Biochemist: The target is an anti-sigma factor antagonist: MTPESDDRAPEPPAANPYARTRVDGGFTVVAAAGELDLATAGFLAEHLDAATATARPDVLVDLRGVEFFDCSGLRVLCRADSRAREQGGRLRVVTDDPRLHRLLRATGLWARFTPLPAIPRAQ

The starting binder is this nanobody: QLQLVESGGGLVQAGGSMRLSCAASGSIIDSIMGWHRQAPGKQRELVAAILDEDITYDDSVKGRFTISRDNTKNTVYLQMNSLKVEDTAVYYCARLDFRIAEPDYWGQGTQVTVSS

The two are predicted to dock like this:
Amino acid sequence: MTPESDDRAPEPPAANPYARTRVDGGFTVVAAAGELDLATAGFLAEHLDAATATARPDVLVDLRGVEFFDCSGLRVLCRADSRAREQGGRLRVVTDDPRLHRLLRATGLWARFTPLPAIPRAQ
Amino acid sequence: QLQLVESGGGLVQAGGSMRLSCAASGSIIDSIMGWHRQAPGKQRELVAAILDEDITYDDSVKGRFTISRDNTKNTVYLQMNSLKVEDTAVYYCARLDFRIAEPDYWGQGTQVTVSS
């Protein structure tokens, strides 16, 4: 009799210059970096798609390494937020960059993504 | 340079409806477009913003106003229903500049006056 294989949880995608994922107790932390534009936003999207594919995801997107962020980057964040809510979870962002704060206010997204200044402790 | 031209403003009674249009001289497909308004003596404030199908409204207009866009006509719309006297303002169409996180192109504005 062949025992059934253990199903493994999906592993985070491999780190790339624009995104890396780690699990930190109660959170999945996706750290974004660099310039997020049409050519590069897909690298972040891959990580966020994986992070939001579980039941009740609790995702922190750390934007403190992001140097620039256009409509392509914003599309990725909005999609990930919607996916997290559809799965019964949440997505939060971490940034203290005044330009990203202005962007969120200018687009009316401040309330949706009210930024945290730092990654909270898991407990 | 991108030019934005608003139209559709005017006088309307409270409780009425009005649709504003903003025609752009070039493509808006990869832009965040927004409607802002400025009442006399007040700062210009965001009313609604749109990127693709992701839409944000100021709380004061949520449920009453609808922003939409037609990328083939390079046009943004603001449908305003259940209008109130406090909605009286000059309404401006704008495009956001991602580098400075502020609008970099503005229309000339269209007056909306809501009478009681």
């Amino acid at each position: 009799m062949t025992p059934e294989s253990d199903d493994r949880a999906p592993e985070p995608p491999a780190a790339n210059p624009y995104a890396r994922t780690r699990v930190d107790g109660g959170f999945t932390v996706v750290a974004a970096a660099g310039e997020l534009d049409l050519a590069t936003a897909g690298f972040l999207a891959e990580h966020l798609d994986a992070a939001t594919a579980t039941a009740r995801p609790d995702v922190l997107v750390d934007l403190r390494g992001v140097e620039f962020f256009d409509c392509s980057g914003l599309r990725v964040l909005c999609r990930a937020d919607s996916r997290a809510r559809e799965q019964g979870g949440r997505l939060r962002v971490v940034t203290d960059d005044p330009r990203l704060h202005r962007l969120l206010r200018a687009t009316g997204l401040w309330a949706r993504f009210t930024p945290l200044p730092a990654i909270p402790r898991a407990q | 340079q991108l030019q934005l031209v608003e139209s559709g403003g005017g006088l309307v009674q409270a409780g009425g409806s009005m649709r504003l249009s903003c025609a752009a001289s070039g493509s808006i497909i990869d832009s965040i477009m927004g409607w802002h308004r400025q009442a006399p003596g007040k700062q210009r404030e965001l009313v609604a913003a749109i990127l693709d199908e992701d839409i944000t409204y100021d709380d004061s207009v949520k449920g009453r106003f609808t922003i939409s866009r037609d990328n083939t006509k390079n046009t943004v719309y603001l449908q305003m229903n259940s209008l109130k006297v406090e909605d009286t303002a000059v309404y401006y169409c704008a495009r956001l500049d991602f580098r400075i996180a502020e609008p970099d192109y503005w229309g000339q504005g269209t007056q909306v006056t809501v009478s009681s």

Structural biologist: Every structure and outcome here is a computed prediction, not a laboratory measurement.

Biochemist: Numbering each chain sequentially, the first step swaps binder Leu51 to Arg and Phe98 to Tyr. Is that a better binder than the start?

Structural biologist: No, it is predicted to be far poorer, with no reliable placement on the target. Originally, Leu51 rests against target Cys71, Leu74 and Arg75, and Phe98 against target Asp70, Cys71 and Leu103. A positive charge beside target Arg75 or a buried hydroxyl could each be costly.

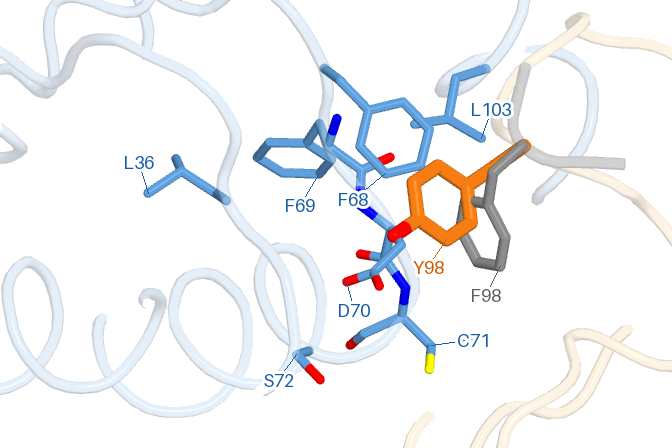
Phe98 to Tyr is overlaid on the earlier pose, with the old side chain gray, the new one orange and target residues, including Asp70, Cys71 and Leu103, blue. The close-ups each come from a single predicted structure, whose polar contacts are dashed; the text follows the consensus of the predictions, so the two can differ.

Biochemist: Is binding diminished with Thr56 to Ile and Leu96 to Ile?

Structural biologist: No, predicted binding is about the same, so the start stays. Ile56 gives up threonine's hydrogen bond to the target's Thr107 backbone but reaches target Leu109. Binder position 96 shifts from target Leu103 to Ala106 and Thr107. Gains and losses may cancel.

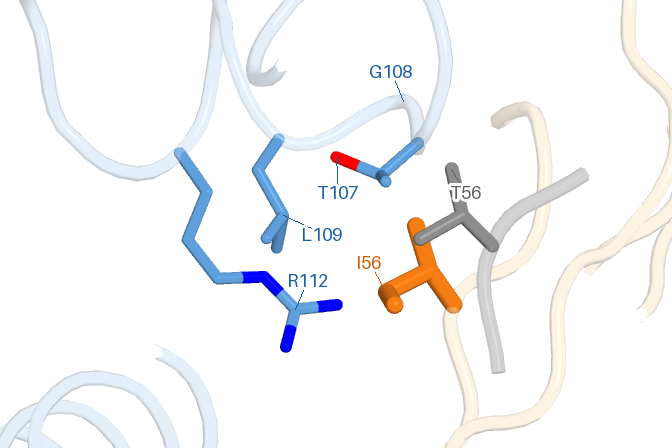
Thr56 to Ile is shown with target Thr107, Gly108 and Leu109.

Biochemist: Suppose I say Thr56 to Ile with Phe98 to Tyr impairs recognition. True?

Structural biologist: True, predicted recognition is greatly impaired, and the new contacts are uncertain. Both variants carrying Tyr98 fare badly, which suggests that the patch around target Cys71 and Leu103 has little tolerance for a hydroxyl on the ring.

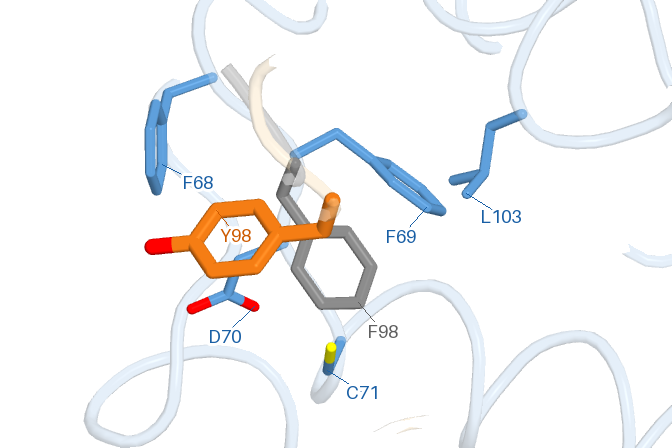
Phe98 to Tyr is shown with target Phe68, Asp70, Cys71 and Leu103.

Biochemist: Does Asp30 to Tyr with Ala101 to Ile make a stronger binder?

Structural biologist: No, it is predicted to be weaker, with no dependable pose. Tyrosine cannot replace Asp30's salt bridge to target Arg75, and isoleucine may crowd the spot where Ala101 meets target Arg102 and Leu103.

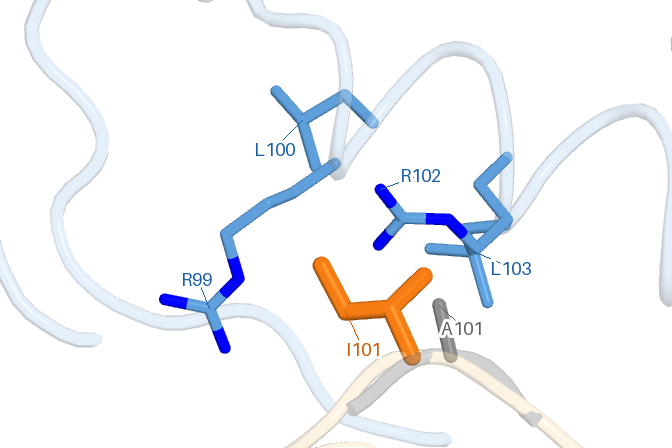
Ala101 to Ile is shown with target Arg99, Arg102 and Leu103.

Biochemist: Is Ile32 to Gly with Phe98 to Met deleterious to binding?

Structural biologist: Yes, the prediction is worse, and it leaves the binder's placement unresolved. Glycine removes the side chain that lies against target Thr107, while methionine replaces a flat ring with a flexible chain. Either could loosen the nonpolar packing.

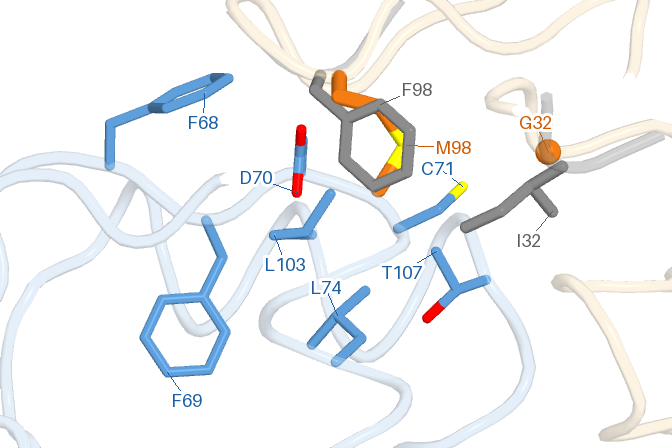
Ile32 to Gly and Phe98 to Met are shown with target Cys71, Leu103 and Thr107.

Biochemist: Does Asp54 to Ile with Leu96 to Ile improve binding, or is it a liability?

Structural biologist: It greatly improves predicted binding, giving a new best design so far. In CDR2, Asp54 touches target Cys78 and forms a salt bridge with target Arg112. Ile54 loses the bridge but lies along the target's helical Leu74, Arg75 and Cys78. In CDR3, position 96 moves from target Leu103 to Ala106. Better nonpolar packing at either site may outweigh the lost charge pair.

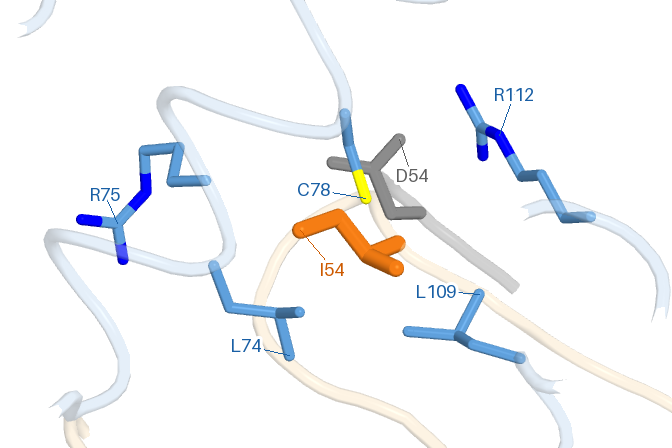
Asp54 to Ile is shown with target Leu74, Arg75, Cys78 and Arg112.

Biochemist: Does Thr56 to Asn with Arg99 to Asn give a better binder than that design?

Structural biologist: No, a poorer one in the prediction. Asn56 stays against target Gly108 and Leu109 but lacks the hydrogen bond to target Thr107. Binder Arg99 leans on target Phe68, which the shorter asparagine only grazes. Either loss could matter.

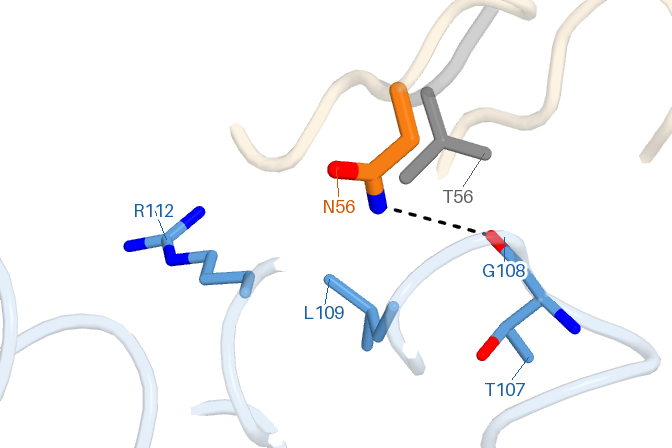
Thr56 to Asn is shown with target Thr107, Gly108 and Leu109.

Biochemist: Is binding diminished by Glu53 to Asp and Asp104 to Ala?

Structural biologist: No, predicted binding is greatly enhanced, and both swaps carry forward. Neither position holds a consistent target contact before or after. Binder Pro103 gains contact with target Ala106 while some other contacts lapse, but that hardly explains so large a change.

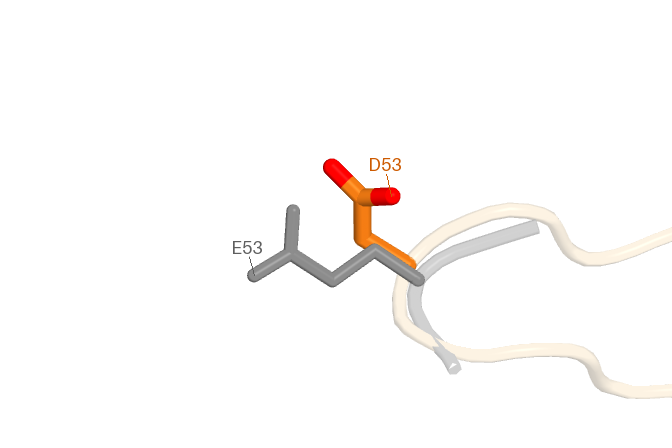
Glu53 to Asp is shown with no target residue near enough to draw.

Biochemist: Would it be true to say that Asp52 to Glu with Glu102 to Gln impairs recognition?

Structural biologist: Yes, modelled recognition is impaired. Glu52 keeps the salt bridge to target Arg75 and adds one to target Arg79. Neutral Gln102 still touches target Arg102 but cannot pair with its charge, a loss that may outweigh the added bridge.

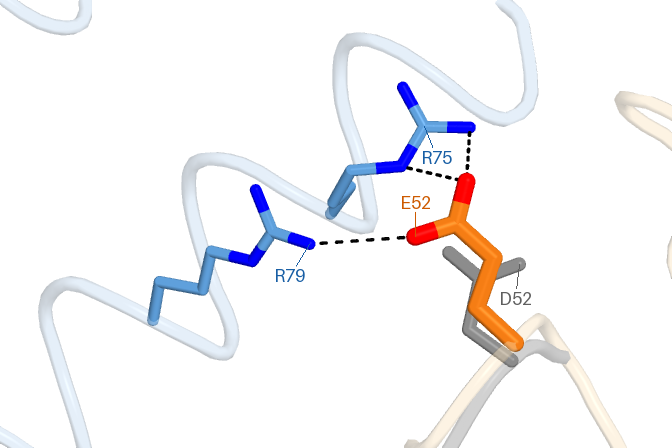
Asp52 to Glu is shown with target Arg75 and Arg79.

Biochemist: Is the variant with Asp30 to Ile and Ile96 to Leu stronger?

Structural biologist: No, it is predicted to be much weaker. Ile30 loses the salt bridge to target Arg75 and merely brushes target Cys71. Leu96 returns to target Leu103, leaving Ala106 and Thr107. Both the missing charge and the altered branching could contribute.

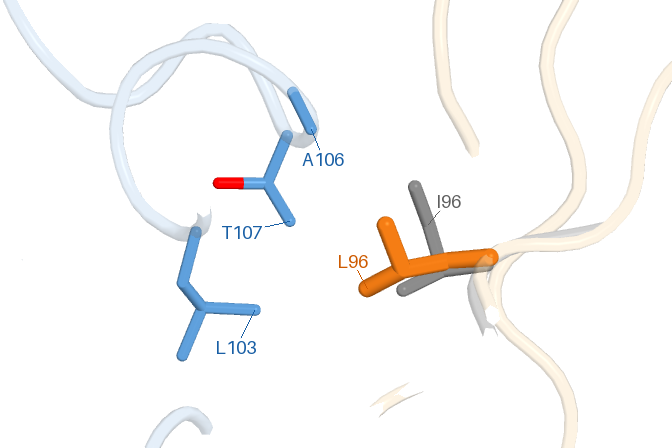
Ile96 to Leu is shown with target Leu103, Ala106 and Thr107.

Biochemist: Is Thr56 to Leu with Ala101 to Pro deleterious?

Structural biologist: Yes, severely so in the prediction, which offers no trustworthy pose. Leucine lacks the hydroxyl that bonds to target Thr107, and proline may distort CDR3 where Ala101 fits against target Arg99 and Leu103.

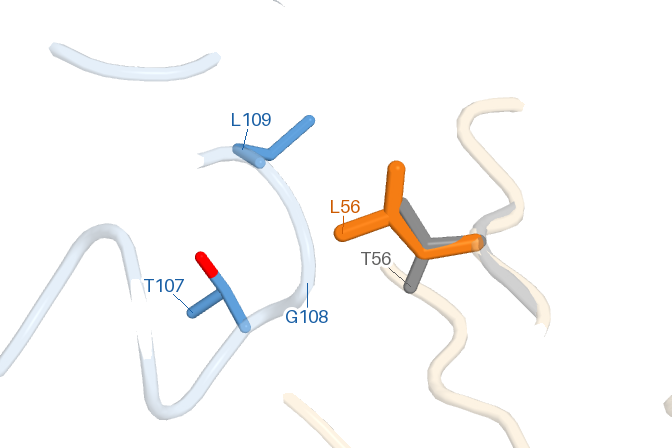
Thr56 to Leu is overlaid on the earlier pose beside target Thr107, Gly108 and Leu109.

Biochemist: Does Ile54 to Phe with Pro103 to Trp help binding or hinder it?

Structural biologist: Neither; it is predicted to be neutral and isn't kept. Phe54 holds on to target Cys78 and trades target Arg75 for Arg79. Trp103 adds a hydrogen bond to the target's Ala106 backbone. Losses elsewhere, including binder Glu102's salt bridge, may offset that gain.

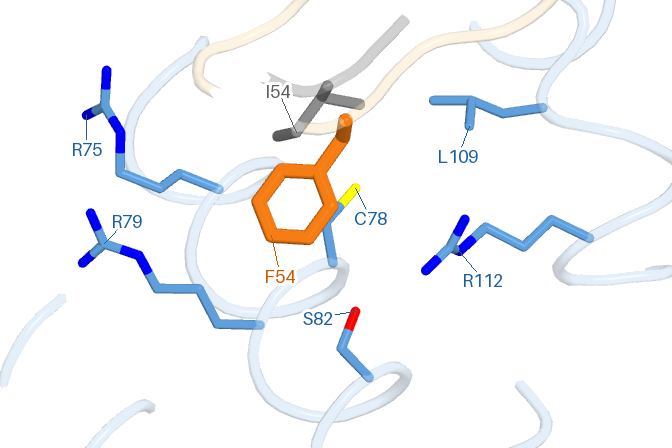
Ile54 to Phe is shown with target Arg75, Cys78 and Arg79.

Biochemist: Does Phe98 to Val with Ala101 to Val beat the best design so far?

Structural biologist: No, its expected binding is far poorer. Phe98 spans target Phe68, Asp70, Cys71, Leu74 and Leu103, of which valine keeps only Asp70 and Leu103. Val101 just skims target Arg102, which loses its bonds to binder Ile100 and Glu102. The CDR3 loop seems to sit less snugly.

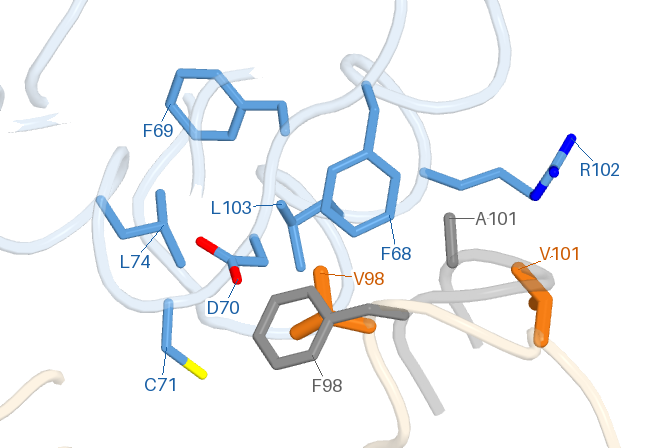
Phe98 to Val and Ala101 to Val are shown with target Phe68, Cys71, Arg102 and Leu103.

Biochemist: Is binding diminished with Asp53 to Glu and Asp97 to Asn?

Structural biologist: No, predicted binding holds level, and neither swap is kept. Neither position steadily touches the target in either form. Since restoring Glu53 seems harmless, Ala104 may account for the earlier gain, although no step isolates it.

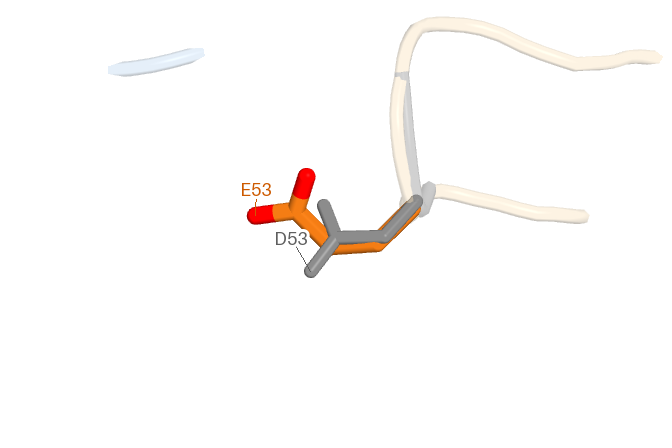
Asp53 to Glu is shown with no target residue within drawing distance.

Biochemist: True or false: Asp30 to Asn with Ile100 to Arg impairs recognition?

Structural biologist: False; predicted recognition stays steady, and the best design so far stands. Asn30 replaces the salt bridge to target Arg75 with a hydrogen bond. Binder position 100 bonds to target Arg102 through its backbone, which may be why such a different side chain is tolerated.

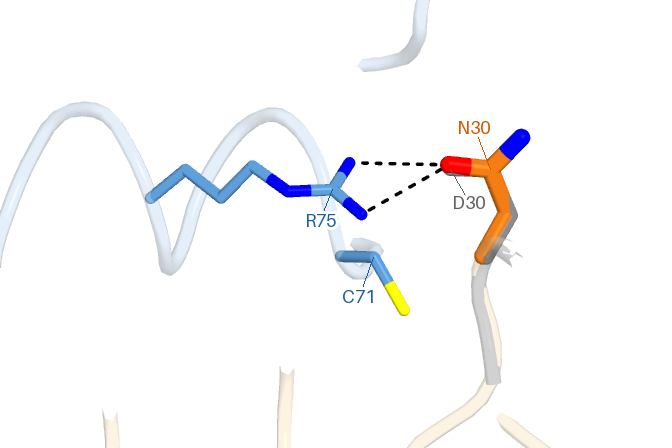
Asp30 to Asn is shown with target Cys71 and Arg75.

Biochemist: Does Thr56 to Tyr with Phe98 to His bind more strongly?

Structural biologist: No, computed binding is far weaker. Tyr56 keeps only target Gly108, losing the backbone hydrogen bond. His98 retains target Asp70 and Cys71 but lets go of Phe68, Leu74 and Leu103. A smaller, polar ring probably suits those greasy side chains poorly, though either swap may contribute.

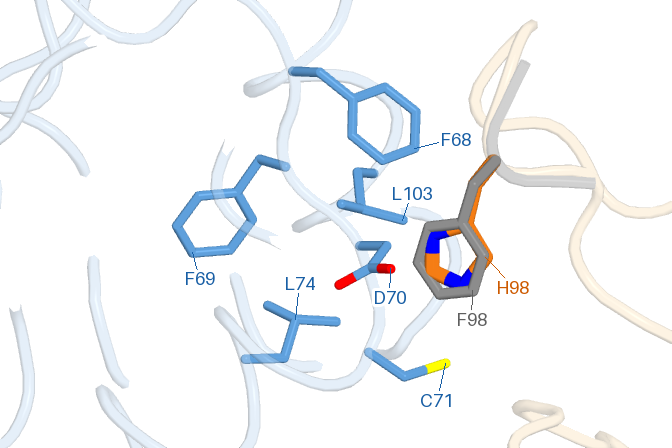
Phe98 to His is shown with target Phe68, Cys71, Leu74 and Leu103.

Biochemist: Is Ile32 to Phe with Ile100 to Thr deleterious?

Structural biologist: No, it is predicted to be advantageous, and both swaps carry forward. In CDR1, Ile32 touches target Cys71 and Thr107, whereas Phe32 spans target Leu74, Thr107 and Leu109. Thr100 keeps the backbone bond to target Arg102, and binder Ile29 regains one to target Arg75. The ring plausibly fills a nonpolar space better, but the credit can't be divided.

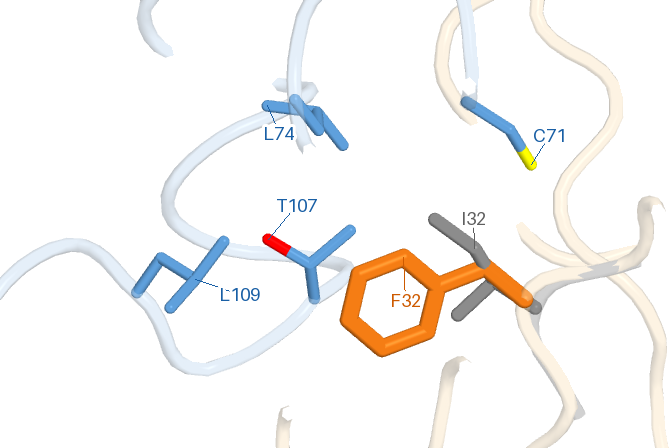
Ile32 to Phe is shown with target Cys71, Leu74, Thr107 and Leu109.

Biochemist: Is Asp30 to Asn with Ile96 to Leu an improvement or a liability?

Structural biologist: A large predicted liability, with no clear pose to inspect. Asn30 is tolerated in an earlier pairing, so suspicion falls on losing Ile96's fit against target Ala106 and Thr107. Isoleucine branches closer to the backbone than leucine, and that shape may matter here.

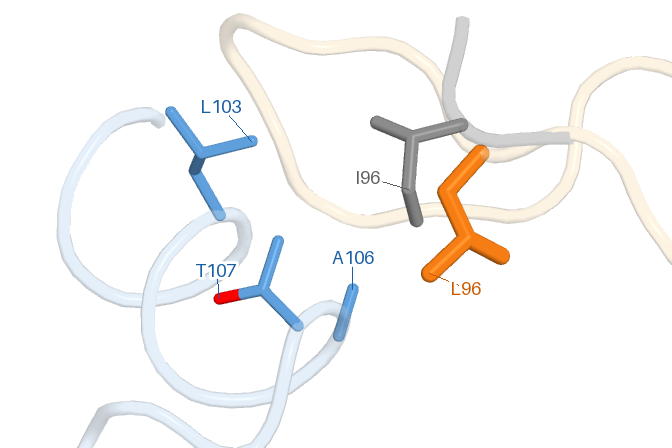
Ile96 to Leu is overlaid on the earlier pose beside target Leu103, Ala106 and Thr107.

Biochemist: Is Ile54 to Leu with Thr56 to Ile better than the best design so far?

Structural biologist: No, it is predicted to bind far more poorly. Leu54 still touches target Cys78, but Ile56 loses the hydrogen bond to target Thr107. Binder Ile29 also loses its backbone bond, and Phe32 parts from target Leu109. In the earlier neutral step with Ile56, the accompanying Ile96 may have masked a cost.

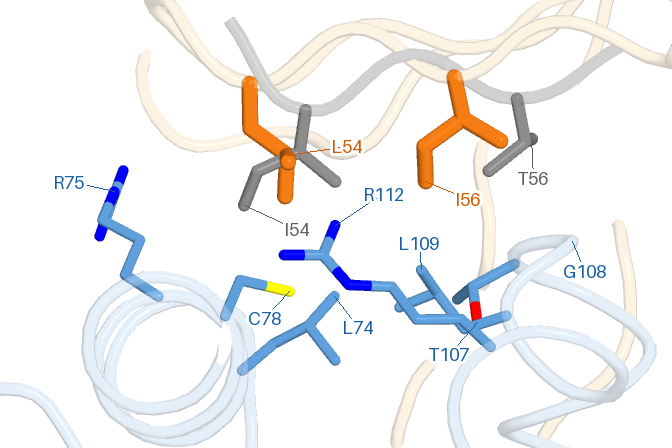
Ile54 to Leu and Thr56 to Ile are shown with target Cys78, Thr107, Gly108 and Leu109.

Biochemist: Which design ranks best overall?

Structural biologist: The one carrying Phe32, Asp53, Ile54, Ile96, Thr100 and Ala104, which has a confidently modelled interface and is predicted to bind far better than the start: QLQLVESGGGLVQAGGSMRLSCAASGSIIDSFMGWHRQAPGKQRELVAAILDDIITYDDSVKGRFTISRDNTKNTVYLQMNSLKVEDTAVYYCARIDFRTAEPAYWGQGTQVTVSS

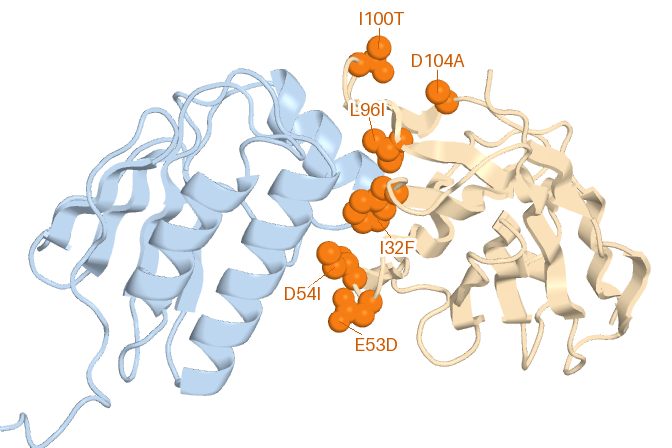
The whole final complex is shown with the target pale blue, the binder pale orange and side chains that differ from the start as orange spheres.

Biochemist: What does this target want from a binder?

Structural biologist: The swaps come in pairs, so individual preferences are inferences, but the predictions favor a closely fitted nonpolar core. That means Phe98 against target Phe68, Cys71, Leu74 and Leu103, and Phe32 against target Leu74, Thr107 and Leu109. It also means beta-branched Ile96 on target Ala106 and Thr107, and a hydrophobic residue such as Ile54 on target Cys78.

Around that core, they favor Thr56 for its hydrogen bond to the target's Thr107 backbone, and a small Ala101. The target's arginines suit acidic or hydrogen-bonding partners: binder Asp30 and Asp52 for Arg75, and binder Glu102 for Arg102. Binder position 100 accepts varied side chains, and Ala104 accompanies a large gain that the contacts leave unexplained.

The predictions argue against replacing binder Phe98 or Thr56, enlarging Ala101, putting leucine at position 96, or leaving position 30 without a short polar side chain.